User: The target is Cupin, from Bacillota.

Target sequence: MKFFRFSKDTGQSVERYESRSVIYSRIAQTFTPARIGFMYVEPEGIIGIHEAPTPQLFLVVQGEGWIRRQSNAKVVITTGEGVFFDKGELHESGSVLGMTCIIVQSDEFNSQIIVL

Starting nanobody, numbered sequentially: QVQLVETGGGLVQAGGSLRLSCVASGGVSGILSMGWFRQAPGKERDFVAGIRWSDGSTYYQDSVKGRFTISRDNAKNTVYLQMNSLKPEDTAVYYCKASLATGGPLAGLEEVWGRGTLVTVSS

Predicted structure:
């Protein structure tokens, strides 16, 4: 799994269309159909350990939580951070006080992710 | 090395009020959240209320909304639980919990529990 940031400091100013005070942070590009969903993790919520069924982006857009591989220590993940899982990677996630995540699944990504 | 100490538990009649306190000590840094759980006899430990340290947002179990209020004093690393309109079903050992980020980017999560304080609500 690869941890990365997409927070404002990783982005670039948008000058096109007479835009002002706009920053765009590019994450990834898909080359096959994508499935996109929101995941709302409530306080003490856990997404139980499982294999990623496809290559997958896990993007924290609100709150904070944790990610771990099987039996490993939990790693904190916060707003503006994400994780990329290869197909078949075992992982578990959760949040103490809740978080909102965007999940993007596709068979093929252009991996220009800035790794932490 | 972080330690949590709860105070304020006791015996109270139904309809009464209690205020719990939890002080975090021992080189406290990187607090992500603090909150309260409770465990009634023969039951699992359940979430009651929590406060996010970065912005003070509060979260409550549905059964305590409107009756309990969580608050904090950042300078003292202390969280409070004001419990009003107490019911016999609120009888439990109340535990303080803190979650902390250890280190910089890719920080580990550390979870610390207090020893608990007994709250008994009689009819």
């Amino acid at each position: 799994m690869k941890f990365f940031r997409f927070s404002k400091d990783t982005g670039q100013s948008v000058e096109r269309y007479e835009s002002r005070s706009v920053i765009y942070s590019r994450i990834a590009q898909t080359f096959t159909p994508a499935r996109i969903g929101f995941m709302y993790v409530e306080p003490e919520g856990i997404i139980g350990i499982h294999e990623a069924p496809t290559p997958q982006l896990f993007l924290v857009v609100q709150g904070e939580g944790w990610i771990r591989r099987q039996s490993n220590a939990k790693v904190v993940i916060t707003t503006g951070e994400g994780v990329f899982f290869d197909k078949g990677e075992l992982h578990e996630s959760g949040s103490v006080l809740g978080m909102t995540c965007i999940i993007v699944q596709s068979d093929e990504f252009n991996s220009q992710i800035i790794v932490l | 090395q972080v330690q949590l100490v709860e105070t304020g538990g006791g015996l109270v009649q139904a309809g009464g009020s209690l205020r719990l306190s939890c002080v975090a000590s021992g080189g406290v840094s990187g607090i992500l959240s603090m909150g309260w759980f409770r465990q009634a006899p023969g039951k699992e430990r359940d979430f009651v209320a929590g406060i996010r340290w970065s912005d003070g947002s509060t979260y409550y179990q549905d059964s305590v909304k409107g009756r309990f209020t969580i608050s904090r004093d950042n300078a003292k690393n202390t969280v409070y639980l004001q419990m009003n309109s107490l019911k016999p079903e609120d009888t439990a050992v109340y535990y303080c919990k803190a979650s902390l980020a250890t280190g910089g980017p890719l920080a580990g999560l550390e979870e610390v529990w207090g020893r608990g304080t007994l709250v008994t609500v009689s009819s």

Advisor: All structures and effects on binding here are a model's predictions, not measurements.

User: The binder's G108, in CDR3, only grazes target K74 and V76. I'm worried G108I might wreck binding. Should I be?

Advisor: No, predicted binding improves greatly, making this the baseline. I108 packs against target A73 and V75, probably covering a hydrophobic patch that glycine leaves bare.

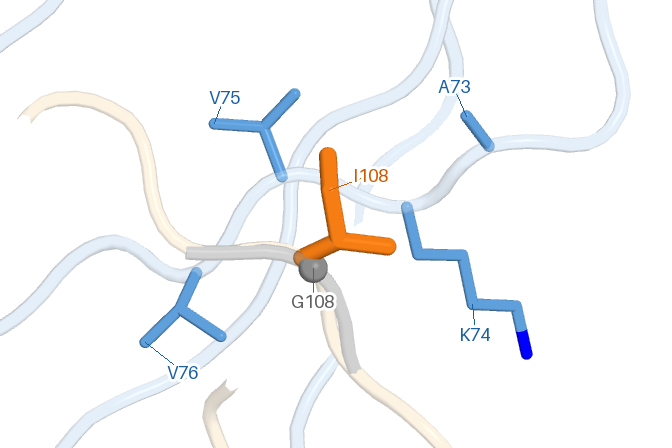
G108I beside target A73, K74, V75 and V76, with the old side chain gray, the new one orange and target residues blue. Each close-up shows one of several predicted models, with close polar atoms joined by dashes; the discussion ignores those that don't recur across predictions.

User: I51, in CDR2, brushes target L97. Predict the outcome of I51V on complex formation.

Advisor: It is predicted to be about unaffected, so the baseline stays. Valine also just brushes L97, suggesting little depends on this contact.

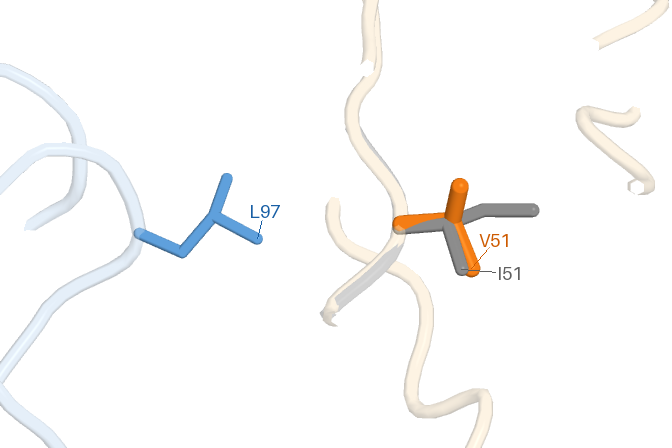
I51V beside target L97.

User: G50, in CDR2, grazes target L97. L109, in CDR3, packs against target W66, K74 and V76 and shares a backbone hydrogen bond with K74. Does G50S with L109Y improve or spoil binding?

Advisor: The pair is predicted to spoil it badly and is dropped. The model cannot place this binder reliably. Both mutations add bulk, so crowding is possible, but neither can be singled out.

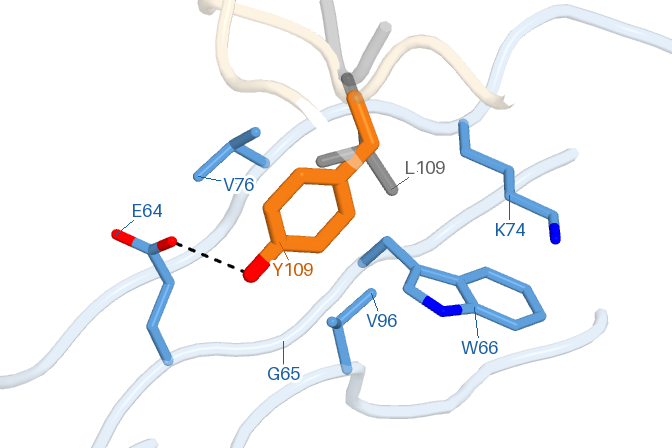
L109Y near target E64, G65, W66, K74, V76 and V96.

User: Y59, in CDR2, rests on target P43 and L97. Give me a call on Y59F: keep, cut, or indifferent?

Advisor: Indifferent; predicted binding is flat, so tyrosine stays. Phenylalanine makes the same contacts, suggesting the hydroxyl is dispensable.

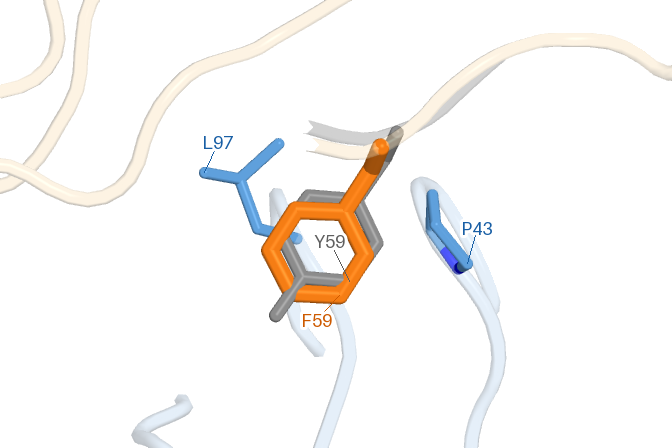
Y59F beside target P43 and L97.

User: S33, in CDR1, touches target L97, Y59 lies on P43 and L97, and the binder's K97, in CDR3, forms a salt bridge with target E44. Should S33I, Y59M and K97M together keep, gain or lose binding?

Advisor: They are predicted to lose binding and are discarded. I33 and M97 reach target V96, and M59 keeps tyrosine's partners. However, the salt bridge disappears, as does the binder's F37 packing on E44. Leaving that acid without its lysine may outweigh the hydrophobic gains, though no mutation is isolated.

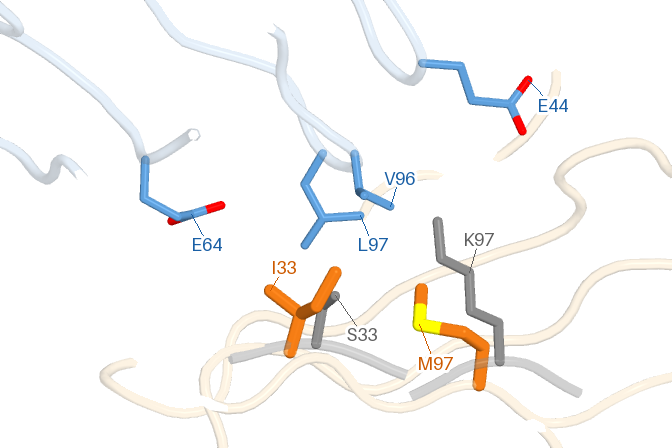
S33I and K97M near target E44, E64, V96 and L97.

User: L109 sits against target W66, K74 and V76. Should I worry about L109Y alone?

Advisor: Yes, binding is predicted to worsen, so leucine stays. Tyrosine keeps those contacts and adds target V96, but the binder loses I108's packing on V75 and E111's salt bridge with K74. The ring probably displaces the loop. The milder loss suggests G50S contributed to the earlier one.

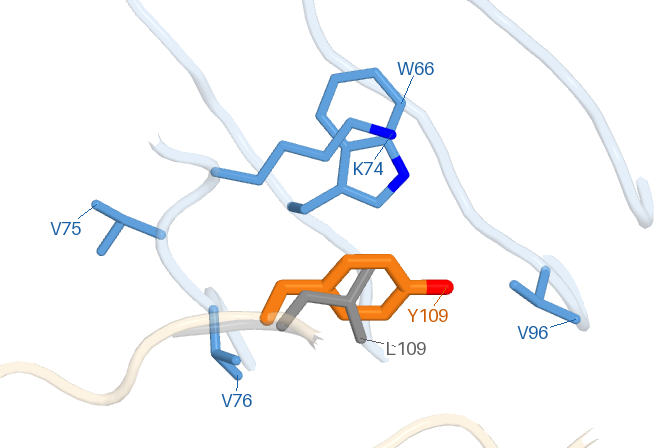
L109Y among target W66, K74, V75, V76 and V96.

User: Y59 contacts target P43 and L97. In CDR3, S99 touches target V96, while E111 pairs with K74 and lies near the like-charged E44. Predict complex formation with Y59F, S99I and E111W.

Advisor: It is predicted to be strongly disfavoured, with no dependable binding arrangement, so the baseline stands. Y59F alone is neutral, which points toward added bulk at 99 or 111, or the lost charge.

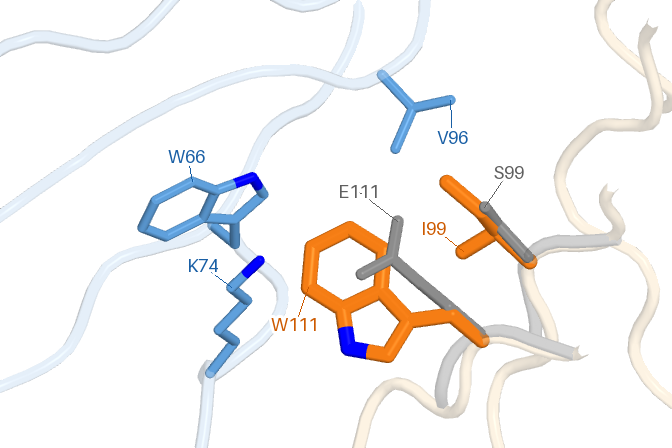
E111W and S99I laid onto the baseline's pose, near target W66, K74 and V96.

User: L32, in CDR1, packs against target V76, and P105, in CDR3, has no consistent partner. Do L32R and P105R improve or spoil binding?

Advisor: They are predicted to improve it, and both join the baseline. R32 takes over the salt bridge with target E64 from the binder's R52. R105 pairs with target E81 and lies against R5 despite their like charges. Since the E64 bridge merely changes hands, R105 may be the more useful addition.

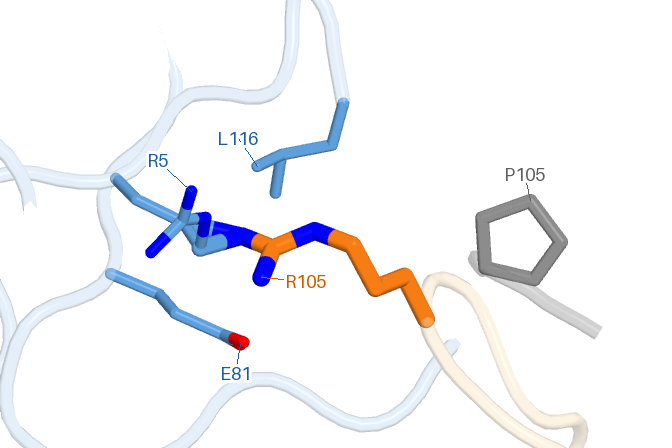
P105R near target R5, E81 and L116.

User: G103, in CDR3, makes no lasting target contact. Keep, cut, or indifferent on G103S?

Advisor: Indifferent; predicted binding hardly moves, and the baseline stays. Serine finds no partner either. The binder's A107 gains packing on target V76 while R105 loses its packing on R5, perhaps an even trade.

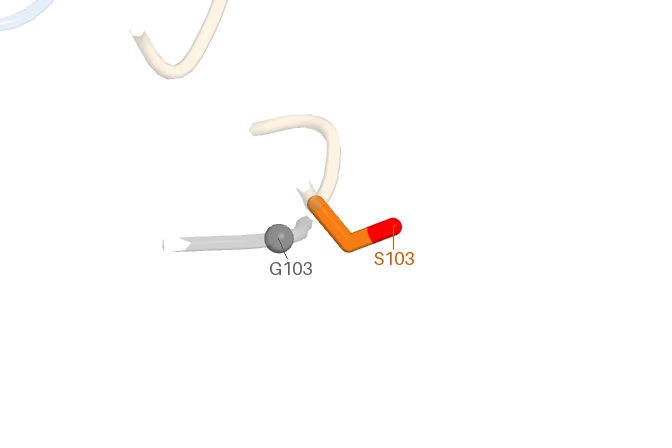
G103S, with no target residue close enough to draw.

User: R32 pairs with target E64, and I108 covers A73 and V75. Is R32K with I108Y expected to keep, gain or lose binding?

Advisor: It is expected to lose binding and is set aside. Both new residues keep the same partners, but binder F47 slips off target L97 and R105 off R5. Tyrosine may fit less well than isoleucine, although the contacts do not settle which mutation is responsible.

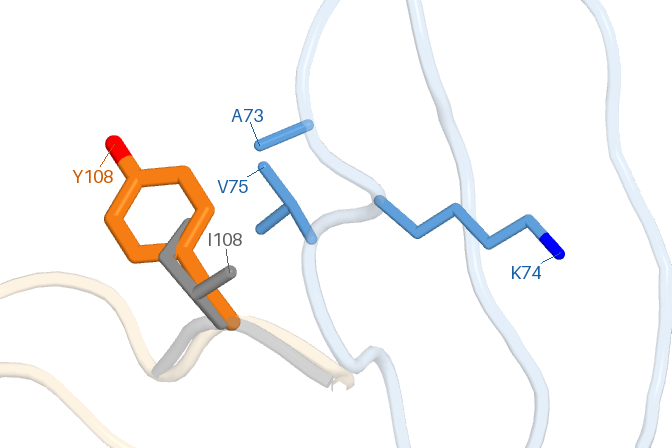
I108Y beside target A73, K74 and V75.

User: I51 only skims target L97. Should I fear I51L?

Advisor: No, it seems to leave predicted binding alone, and isoleucine stays. Leucine skims L97 too. As with valine, the position looks tolerant of similar aliphatic residues.

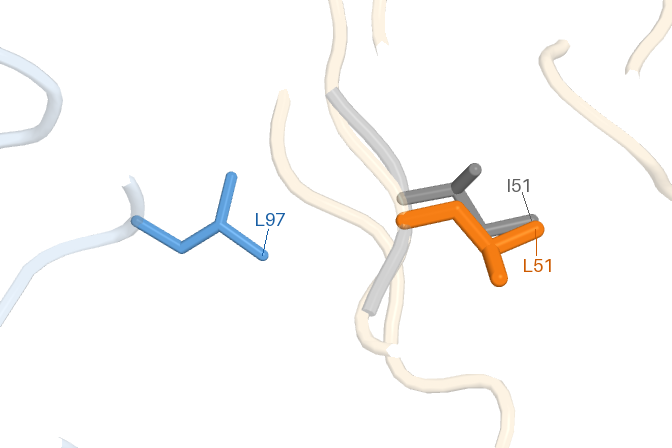
I51L beside target L97.

User: S33 touches target L97, R105 meets R5 and E81, and L109 contacts W66, K74 and V76. Predict complex formation with S33W, R105N and L109I.

Advisor: It is predicted to be strongly disfavoured, so none is kept. W33 adds target V96 and I109 adds V75, but N105 has no steady partner. The binder also loses K97's bridge to E44 and I108's packing on V75. Those losses plausibly dominate, though the blame cannot be divided.

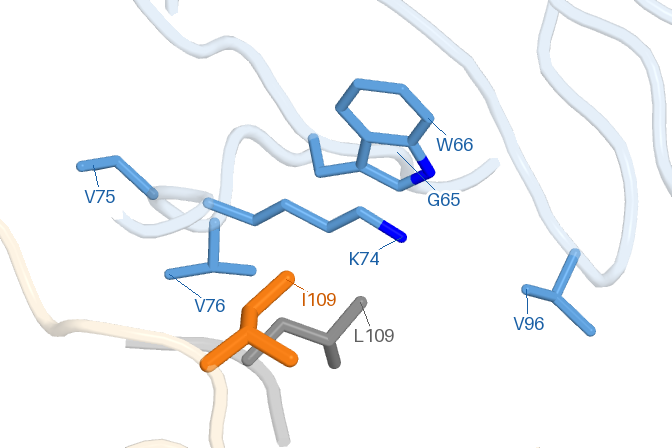
L109I among target G65, W66, K74, V75, V76 and V96.

User: With L109 nestled against target W66, K74 and V76, does L109F improve or spoil binding?

Advisor: It is predicted to spoil it badly, so leucine remains. Like tyrosine, phenylalanine reaches target V96 while I108 loses V75, and here R105 also leaves R5. An aromatic ring seems too bulky for the loop to stay seated, with or without a hydroxyl.

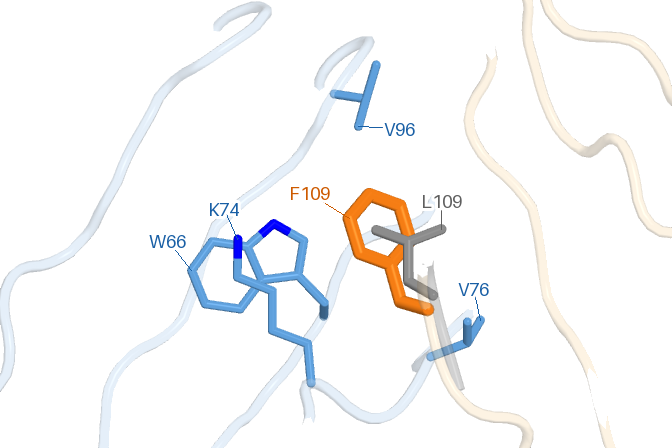
L109F among target W66, K74, V76 and V96.

User: T58 in CDR2, and G103 and E110 in CDR3, all lack stable target contacts. Your call on T58A, G103S and E110Y together?

Advisor: Keep; predicted binding improves, and all three enter the baseline. None gains a steady partner. The binder's A107 now packs on target V76, but that also happens with the neutral G103S alone, so the contacts do not explain the gain. T58A or E110Y may act indirectly on loop shape.

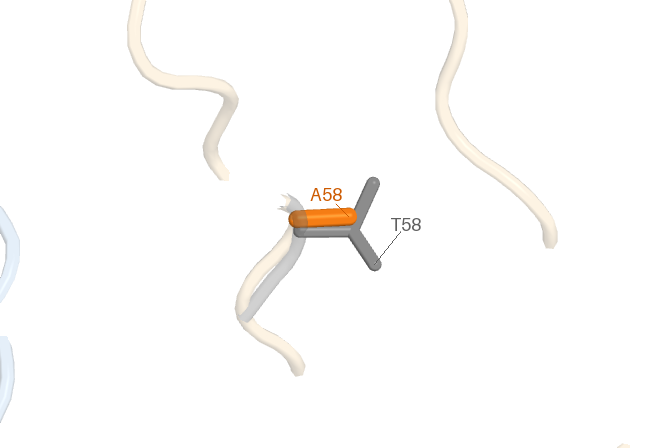
T58A, with no target residue close enough to draw.

User: Y59 now rests on target L97, and I108 on A73 and V75. Should Y59M with I108N keep, gain or lose binding?

Advisor: The pair is predicted to lose binding and is dropped. M59 touches target P43 and L97, but N108 only grazes the stretch from A73 to V76, and binder A107 stops packing on V76. A polar amide probably suits this hydrophobic patch poorly, though Y59M may contribute.

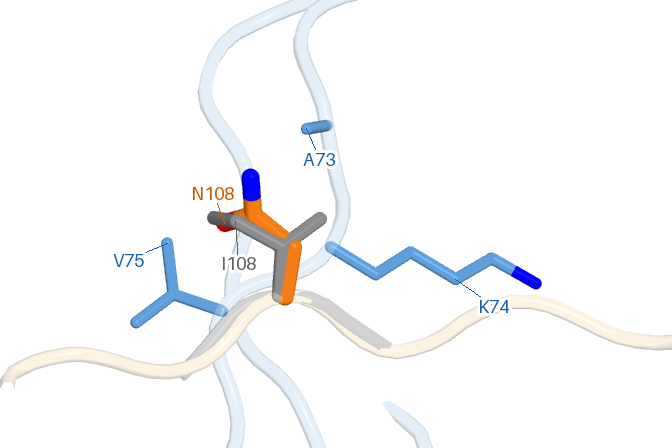
I108N beside target A73, K74 and V75.

User: R32 forms a salt bridge with target E64. Should I worry about reverting it with R32L?

Advisor: No, predicted binding is about the same, and the baseline keeps arginine. L32 just brushes target V76, while binder R52 resumes the bridge to E64. Either arginine apparently serves, which supports P105R as the source of the earlier pair's gain.

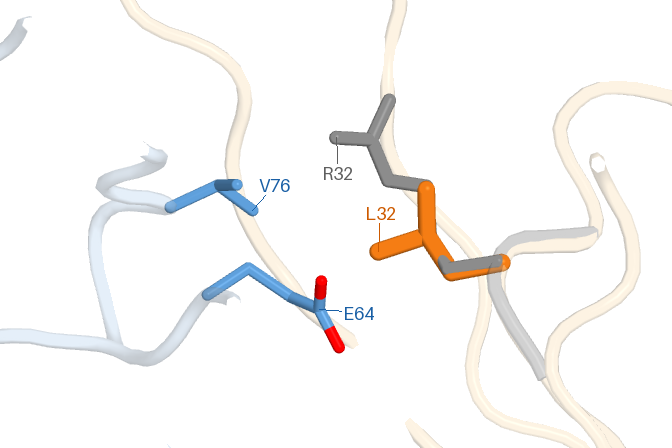
R32L near target E64 and V76.

User: Which design is best overall?

Advisor: The baseline carrying L32R, T58A, G103S, P105R, G108I and E110Y. It is predicted to bind far better than the start, with a confidently modelled interface.

Final sequence: QVQLVETGGGLVQAGGSLRLSCVASGGVSGIRSMGWFRQAPGKERDFVAGIRWSDGSAYYQDSVKGRFTISRDNAKNTVYLQMNSLKPEDTAVYYCKASLATSGRLAILYEVWGRGTLVTVSS

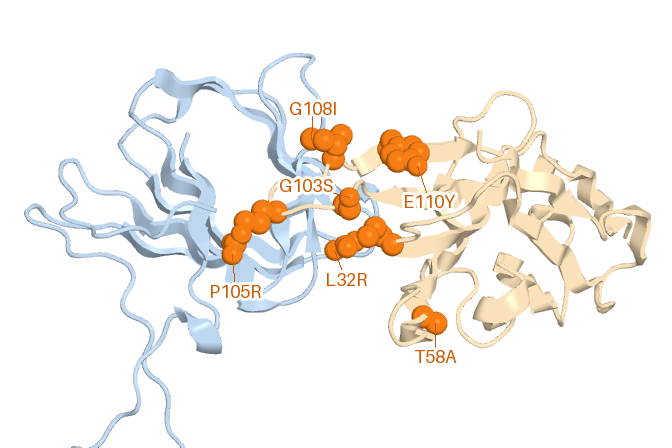
The final complex, with the target pale blue, the binder pale orange and side chains that differ from the start as orange spheres.

User: What does this target want from a binder?

Advisor: The predictions favor a hydrophobic CDR3 stretch along target residues 73 to 76. Binder L106 packs on F3, V75 and L116, isoleucine at 108 covers A73 and V75, and leucine at 109 fits against W66 and V76. Backbone hydrogen bonds from A107 to V76 and L109 to K74 align the loop.

Around it, they favor positive partners for the target's acids: lysine at binder position 97 for E44, and arginine at 32 or 52 for E64. Arginine at 105 also appears helpful, although its bridge to E81 is not a steady feature of the final model. Binder F37 and F47 pack around target P43 and E44, and an aromatic residue at 59 suits L97.

The clearest things to avoid are aromatics at 109 and a bare glycine at 108. Asparagine or tyrosine at 108, bulk at 33, 50, 99 or 111, and losing K97 are also suspect, but only from combined mutations. Extra contacts do not improve predicted binding in the variants where existing packing and salt bridges give way.